# Minibinder mutations against a Pseudomonas phage tail assembly chaperone

Target sequence: MWARIESSIVAELTDVDPQGRYHKSLIWQACSNDIGLGWSFVDGTFSVPLGDSDETLAANERYWRDGELVSNEWLVTRHRDEQEVGSATTLTDEQYSQLLLYRKELRDWPIHPDFPDSAARPLPPEWLRPKPVT

Starting binder: SKNYRFYFSKEDKERILKFFSEIAEKYGVEESDYKDLLDWIYENGLPHNKSIFTNAFAYFGIPEEDLEEFLAFIDEIEEENQ

Structure prediction before any mutation:
């Protein structure tokens, strides 16, 4: 594994030896497979990102939460439109209730006791999760 | 930092619909379902992040391997429109 170093930060990772493949001004450092994007490289040593402050983690979790709310909003809009015209709804009443509960948990994520621990994120209803390949 | 949303033309919406329909047929996804999604995006704009498509593919039961190809097509349309 090789890491491209920019301003003492891991900016890119590759499994392919960069020798002779990139402009010579680029800095590539051999690294183990446990090195991540955004890690520091100082005095020949990789370390976890110094910017993993509580503020950074909280900002990332708010960004994730906002993206999730937007990503499922079309399901709410469709259900409301179907109800307004009196047509059969595509989601069942139970599915729609589960979706609204999930969205409430997302809105309340920043006040959750375990916020901003990403392992404690609200989980979407089962029917909105990736399915195993069958 | 930006609340950028990309708004498709009617022509681009039809291109996206056709591309999506070819993927959807492989997995038996109903036209009314993916058309509703695309109609919503057309009316509200495509958010800067593409998580709406990631979550939609999960909802429709479409494998993630088709997602990469679809996202590349969406990126191409955005580049054409600047």
């Amino acid at each position: 594994m090789w890491a491209r170093i920019e301003s003492s930060i891991v900016a890119e990772l590759t499994d392919v030896d960069p020798q002779g493949r990139y402009h010579k001004s680029l800095i590539w450092q051999a690294c183990s497979n446990d090195i991540g994007l955004g890690w520091s490289f100082v005095d020949g040593t990789f370390s976890v990102p110094l910017g993993d402050s509580d503020e950074t983690l909280a900002a990332n979790e708010r960004y994730w939460r906002d993206g999730e709310l937007v990503s499922n909003e079309w399901l709410v809009t469709r259900h409301r439109d179907e109800q307004e015209v009196g047509s059969a709804t595509t989601l069942t009443d139970e599915q729609y209730s589960q979706l609204l509960l999930y969205r409430k948990e997302l809105r309340d994520w920043p006040i959750h006791p375990d916020f901003p621990d990403s392992a404690a994120r609200p989980l979407p209803p089962e029917w909105l999760r990736p399915k195993p390949v069958t | 930092s930006k609340n950028y949303r990309f708004y498709f033309s009617k022509e681009d919406k039809e291109r996206i619909l056709k591309f999506f329909s070819e993927i959807a047929e492989k997995y038996g996804v109903e036209e009314s379902d993916y058309k509703d999604l695309l109609d919503w995006i057309y009316e509200n704009g495509l958010p800067h992040n593409k998580s709406i498509f990631t979550n939609a593919f999960a909802y429709f039961g479409i494998p993630e391997e088709d997602l990469e190809e679809f996202l590349a097509f969406i990126d191409e349309i955005e580049e054409e429109n600047q």

All structures and binding effects here are a model's predictions, not measurements.

## Leu37 to Tyr

On this prediction, Leu37 to Tyr would make binding much weaker than in the starting design, which is the current lead. Leu37, in the binder's second helix, rests against target Trp74. The mutant cannot be placed reliably, so whether the larger ring crowds that spot is unclear.

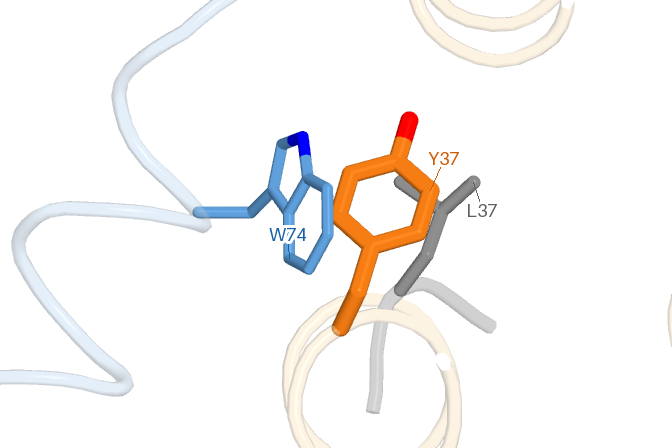
Leu37 to Tyr on the earlier pose beside target Trp74, with the old side chain gray, the new one orange and the target blue. The close-ups each come from a single predicted structure, whose polar contacts are dashed; the text counts only contacts that most of the models share.

## Glu78 to Ile

Glu78 to Ile is expected to leave binding as is. Neither side chain at this position in the binder's fourth helix keeps contact with the target, which probably explains the indifference. Glu78 stays.

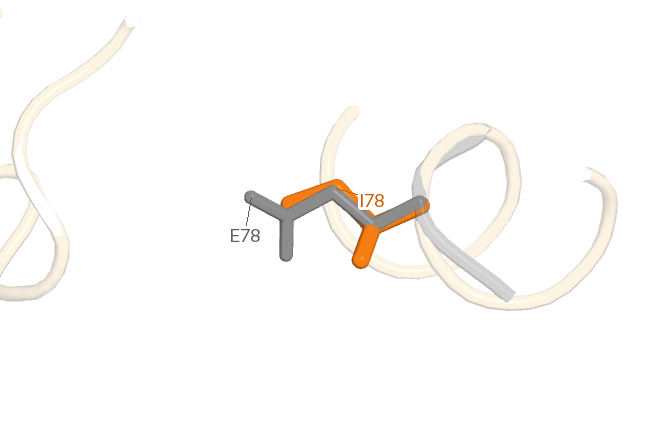
Glu78 to Ile, with no target residue near enough to draw.

## Tyr59 to Met

Tyr59 to Met in the binder is likely on par with the current lead. Tyr59, in the third helix, nestles among target Trp74, Leu75, Trp127 and Leu128 and hydrogen-bonds to Arg78. Methionine keeps the greasy contacts except Leu128 and loses the hydrogen bond. The binder also repositions, bringing its Tyr4 against target Tyr22 and hydrogen-bonding its His48 to target Glu12, which may compensate. Tyr59 stays.

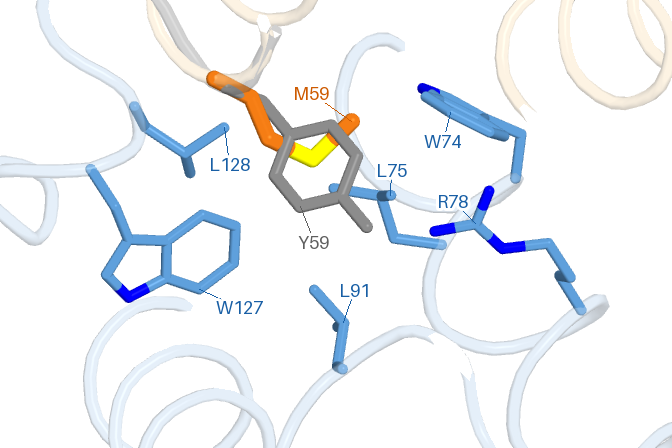
Tyr59 to Met among target Trp74, Leu75, Arg78, Trp127 and Leu128.

## Tyr59 to Asp

With Tyr59 to Asp, the binder is predicted to underperform the current lead. No dependable complex emerges. A short, charged side chain presumably suits this hydrophobic patch less than tyrosine or methionine does, even with target Arg78 nearby.

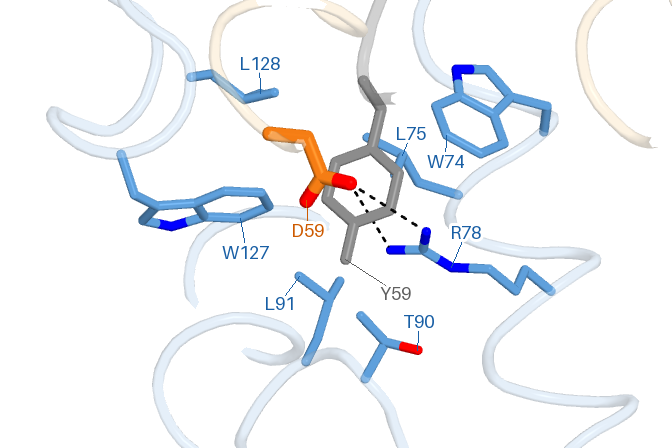
Tyr59 to Asp near target Trp74, Leu75, Arg78, Trp127 and Leu128.

## Ile52 to Ser

Upon Ile52 to Ser, the complex is expected to form far less readily. Ile52, in the binder's third helix, lies against target Ser71 and Trp74. Small, polar serine probably cannot cover that surface, and the mutant's placement is uncertain.

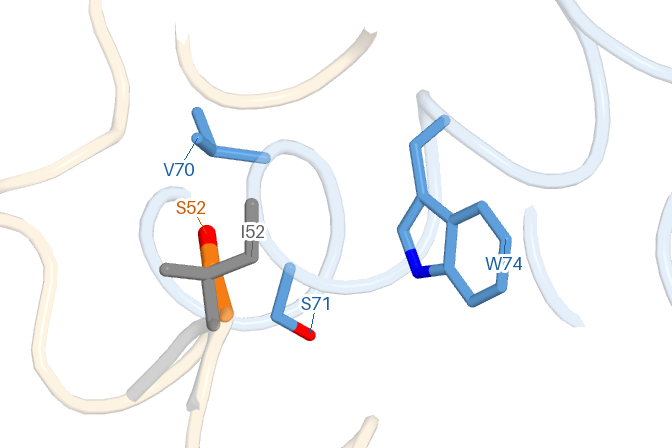
Ile52 to Ser on the earlier pose, near target Val70, Ser71 and Trp74.

## Leu37 to Tyr and Glu43 to Arg

On this prediction, Leu37 to Tyr with Glu43 to Arg would make binding much weaker. Binder Glu43, in the second helix, has no lasting hold on the target. Reversing its charge does not rescue the tyrosine, and the model again finds no trustworthy arrangement.

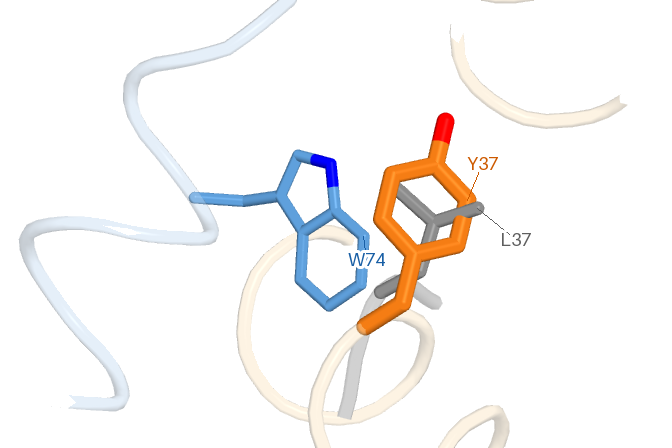
Leu37 to Tyr on the earlier pose, beside target Trp74.

## Asp36 to Met

Asp36 to Met is expected to weaken binding. Asp36, in the binder's second helix, leans on target Arg78 but sits near the like-charged Glu82. Methionine removes that repulsion along with any attraction to the arginine. The mutant has no reliable position, so the cause stays open.

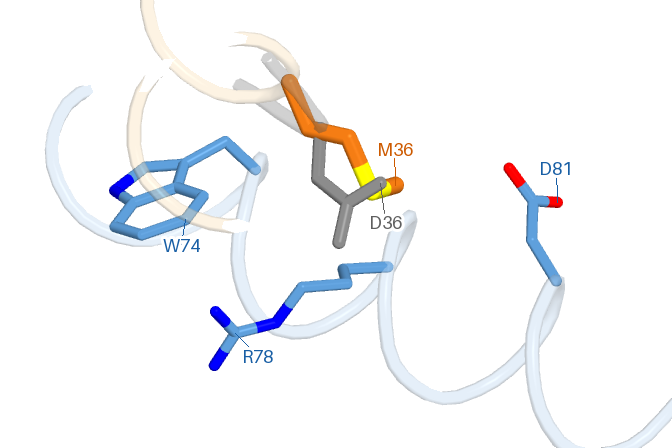
Asp36 to Met near target Trp74, Arg78 and Asp81.

## Tyr42 to Phe and Ser51 to Ala

Tyr42 to Phe with Ser51 to Ala likely gives a far better binder, and this mutant becomes the current lead. Binder position 42, in the second helix, stays off the target, while position 51, in the third, grazes target Gly67 and Ser71 before and after. Binder Asp33 loses its salt bridge to target Arg78, and Ile52 its contact with target Trp74.

These contacts do not explain the gain. Each mutation removes a hydroxyl, and alanine favors helices, so a steadier fold is possible, but neither can be credited alone.

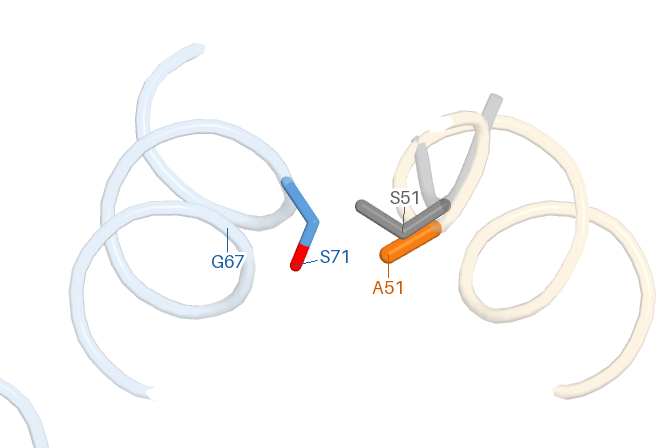
Ser51 to Ala beside target Gly67 and Ser71.

## Asn49 to Val and Pro63 to Phe

With the loop mutations Asn49 to Val and Pro63 to Phe, the binder is predicted to underperform the current lead. Valine gives up Asn49's contact with target Tyr63, while phenylalanine reaches target Lys131 and Thr134, where proline held nothing.

The binder moves: its His48 meets target Tyr63 and Gly67, and its Ile52 meets Val70. However, binder Asp36 leaves target Trp74 and Arg78, and binder Trp40 leaves Thr77. The new contacts apparently cannot make up for a loosened second helix.

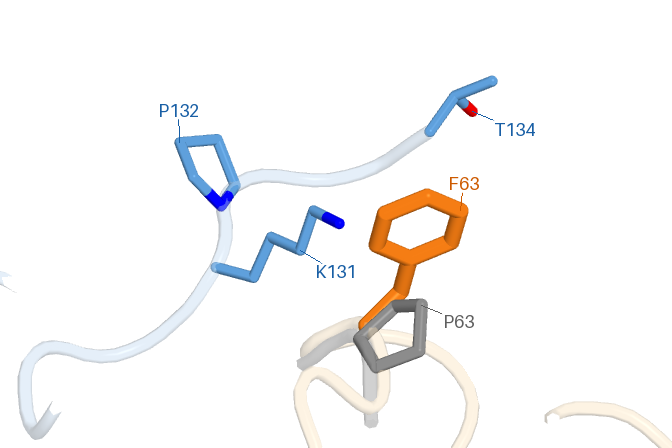
Pro63 to Phe near target Lys131, Pro132 and Thr134.

## Asn55 to Asp

Upon Asn55 to Asp, the complex is expected to form far less readily. Asn55, in the binder's third helix, hydrogen-bonds to target Glu68, Ser71 and Arg129. Aspartate lacks the amide's hydrogen-bond donor and would put negative charge beside Glu68, which may be why no convincing complex appears.

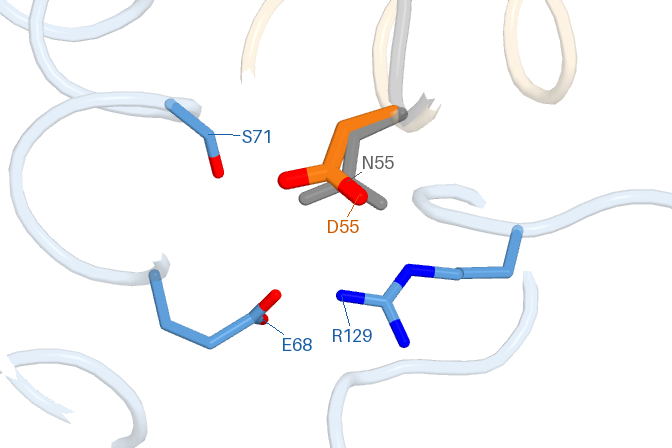
Asn55 to Asp on the earlier pose, near target Glu68, Ser71 and Arg129.

## Ile52 to Thr and Ala58 to Arg

On this prediction, Ile52 to Thr with Ala58 to Arg would make binding much weaker. In the current lead, Ile52 sits against target Ser71, and Ala58, on the same helix, brushes target Pro130. The mutant's placement is uncertain. Polarity at 52 would echo the serine result, but the bulky arginine could also be responsible.

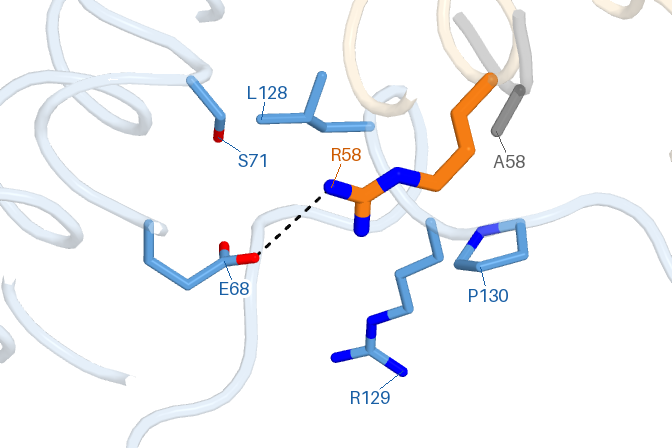
Ala58 to Arg near target Glu68, Ser71, Leu128, Arg129 and Pro130.

## Asp36 to Val

Asp36 to Val is expected to leave binding as is. Valine keeps aspartate's contacts with target Trp74 and Arg78 without the charge near Glu82, and binder Ala51 settles against target Gly67. The charge seems dispensable, and compact valine may fit better than the longer methionine, though that was tried on the starting design. Asp36 stays.

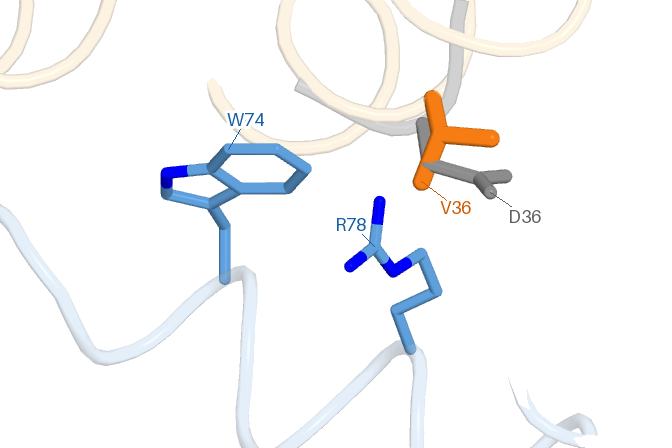
Asp36 to Val beside target Trp74 and Arg78.

## Arg5 to Tyr and Phe60 to Trp

Arg5 to Tyr with Phe60 to Trp likely gives a far poorer binder than the current lead. Binder Arg5, in a loop, only skims target Val70, whereas Phe60, in the third helix, presses against target Trp74. Tryptophan might overfill that space, but the mutant cannot be placed reliably and either mutation could be the cause.

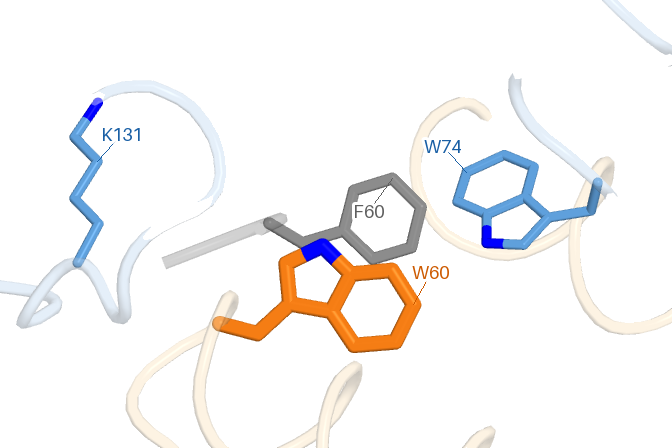
Phe60 to Trp near target Trp74 and Lys131.

## Arg5 to Tyr and Tyr59 to Lys

With Arg5 to Tyr and Tyr59 to Lys, the binder is predicted to fall far short of the current lead. No dependable complex emerges. Lysine would bring positive charge into the target's hydrophobic patch beside Arg78, a plausible penalty, although Arg5 to Tyr is never tested alone.

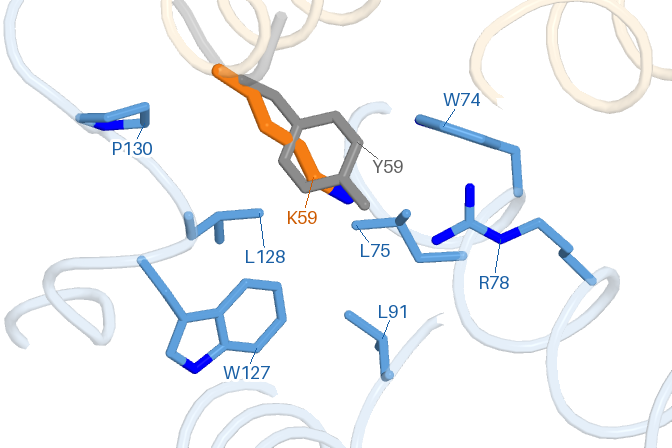
Tyr59 to Lys on the earlier pose, near target Trp74, Leu75, Arg78, Trp127 and Leu128.

## His48 to Ile

Upon His48 to Ile, the complex is expected to form far less readily. This binder loop residue only grazes target Tyr63, too little to explain the mutant's failure to dock convincingly. Branched isoleucine may disturb the loop's shape.

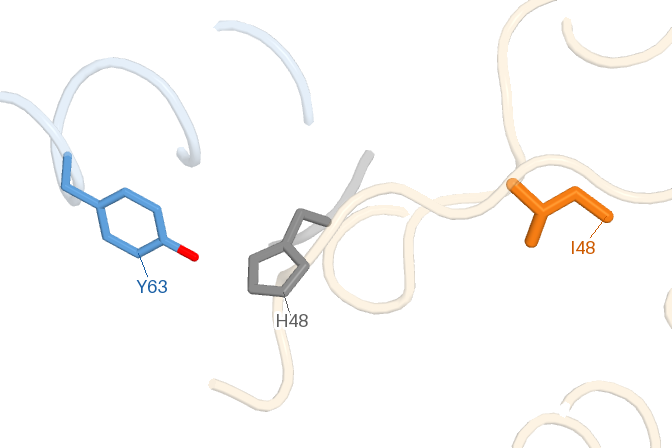
His48 to Ile on the earlier pose, beside target Tyr63.

## His48 to Pro and Tyr59 to Phe

On this prediction, His48 to Pro with Tyr59 to Phe would make binding much weaker. The mutant's position is uncertain. Phenylalanine lacks the hydroxyl for hydrogen-bonding to target Arg78, but methionine was tolerated without it, so proline's constraint on the loop is at least as plausible a cause.

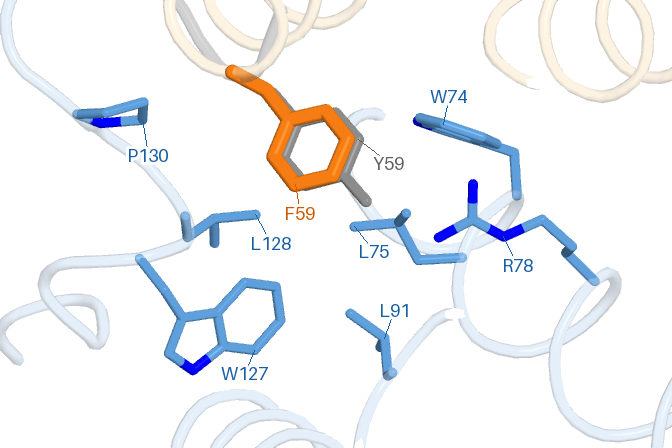
Tyr59 to Phe on the earlier pose, near target Trp74, Leu75, Arg78, Trp127 and Leu128.

## Asp36 to Thr and Pro47 to Ala

Asp36 to Thr with Pro47 to Ala is expected to weaken binding greatly. No reliable arrangement is found. Threonine is shaped like the tolerated valine, so suspicion leans toward losing binder Pro47, which touches target Val70 and may stiffen its loop. Neither mutation is isolated.

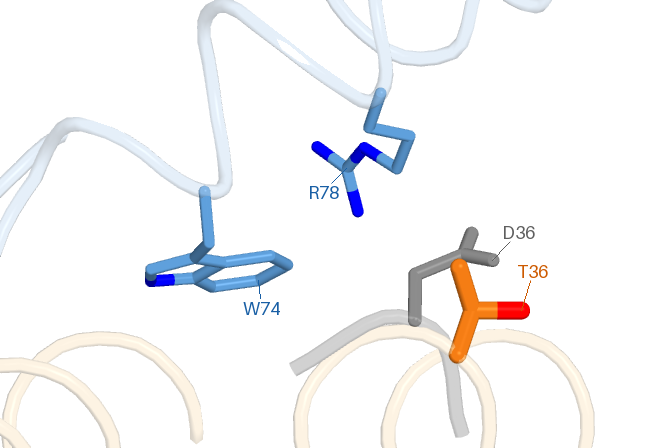
Asp36 to Thr on the earlier pose, beside target Trp74 and Arg78.

## Ala58 to Pro and Tyr59 to Phe

Ala58 to Pro with Tyr59 to Phe likely gives a far poorer binder than the current lead. In a shifted complex, binder Pro58 rests on target Pro130 and forms a backbone hydrogen bond with Lys131, while binder Ala51 meets target Gly67. Phe59 keeps target Trp74 and Leu128 but loses Leu75, Trp127 and the Arg78 hydrogen bond. Proline may distort the third helix and pull the ring partly off its patch.

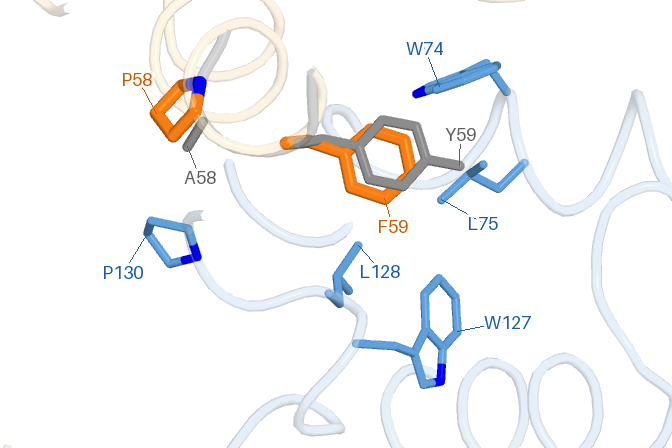
Ala58 to Pro and Tyr59 to Phe near target Trp74, Leu75, Trp127, Leu128 and Pro130.

## Leu37 to Tyr

With Leu37 to Tyr, the binder is predicted to outperform the current lead, and this mutant replaces it. Tyrosine keeps leucine's contact with target Trp74, perhaps offering a broader aromatic face. Binder Asn49 gains a hydrogen bond to the backbone of target Tyr63, and binder Ala51 closes on target Gly67. The same mutation fared very poorly in the starting design, so its benefit seems to depend on Phe42, Ala51 or both, though the contacts do not show why.

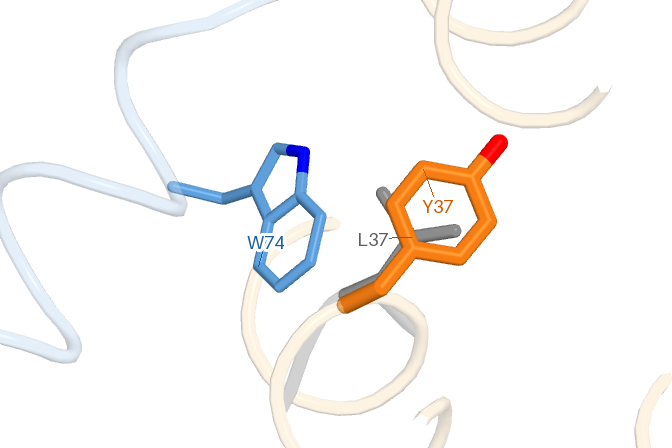
Leu37 to Tyr beside target Trp74.

## The resulting design

The best design carries Leu37 to Tyr, Tyr42 to Phe and Ser51 to Ala. It is predicted to bind far better than the starting binder, and its interface is modelled with confidence.

Final binder: SKNYRFYFSKEDKERILKFFSEIAEKYGVEESDYKDYLDWIFENGLPHNKAIFTNAFAYFGIPEEDLEEFLAFIDEIEEENQ

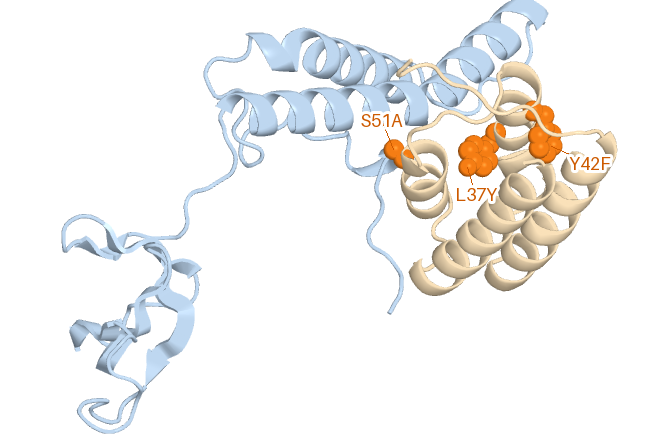
The final complex, with the target pale blue, the binder pale orange and the mutated side chains as orange spheres.

## What this target wants

The predictions favor hydrophobic and aromatic side chains around target Trp74, supplied by binder Tyr37, Trp40, Tyr59 and Phe60. Trp40 also covers target Val70, Glu73 and Thr77. Tyr59 extends to target Leu75, Trp127 and Leu128 and hydrogen-bonds to Arg78, though methionine does about as well in the starting design. Tyr37 is favored only alongside the Phe42 and Ala51 pair.

Further along the target helix, the predictions favor a neutral amide at binder position 55 for Glu68, Ser71 and Arg129, isoleucine at 52 against Ser71, and a small alanine at 51 over Gly67. Aspartate or valine serves at 36. The binder loop of Pro47, His48 and Asn49, facing target Val70 and Tyr63, seems best left intact.

They disfavor charge at binder positions 55 and 59, a small polar residue at 52, methionine at 36 and isoleucine at 48. Proline at 48 or 58 and tryptophan at 60 also look risky, though each appears only in a double mutant.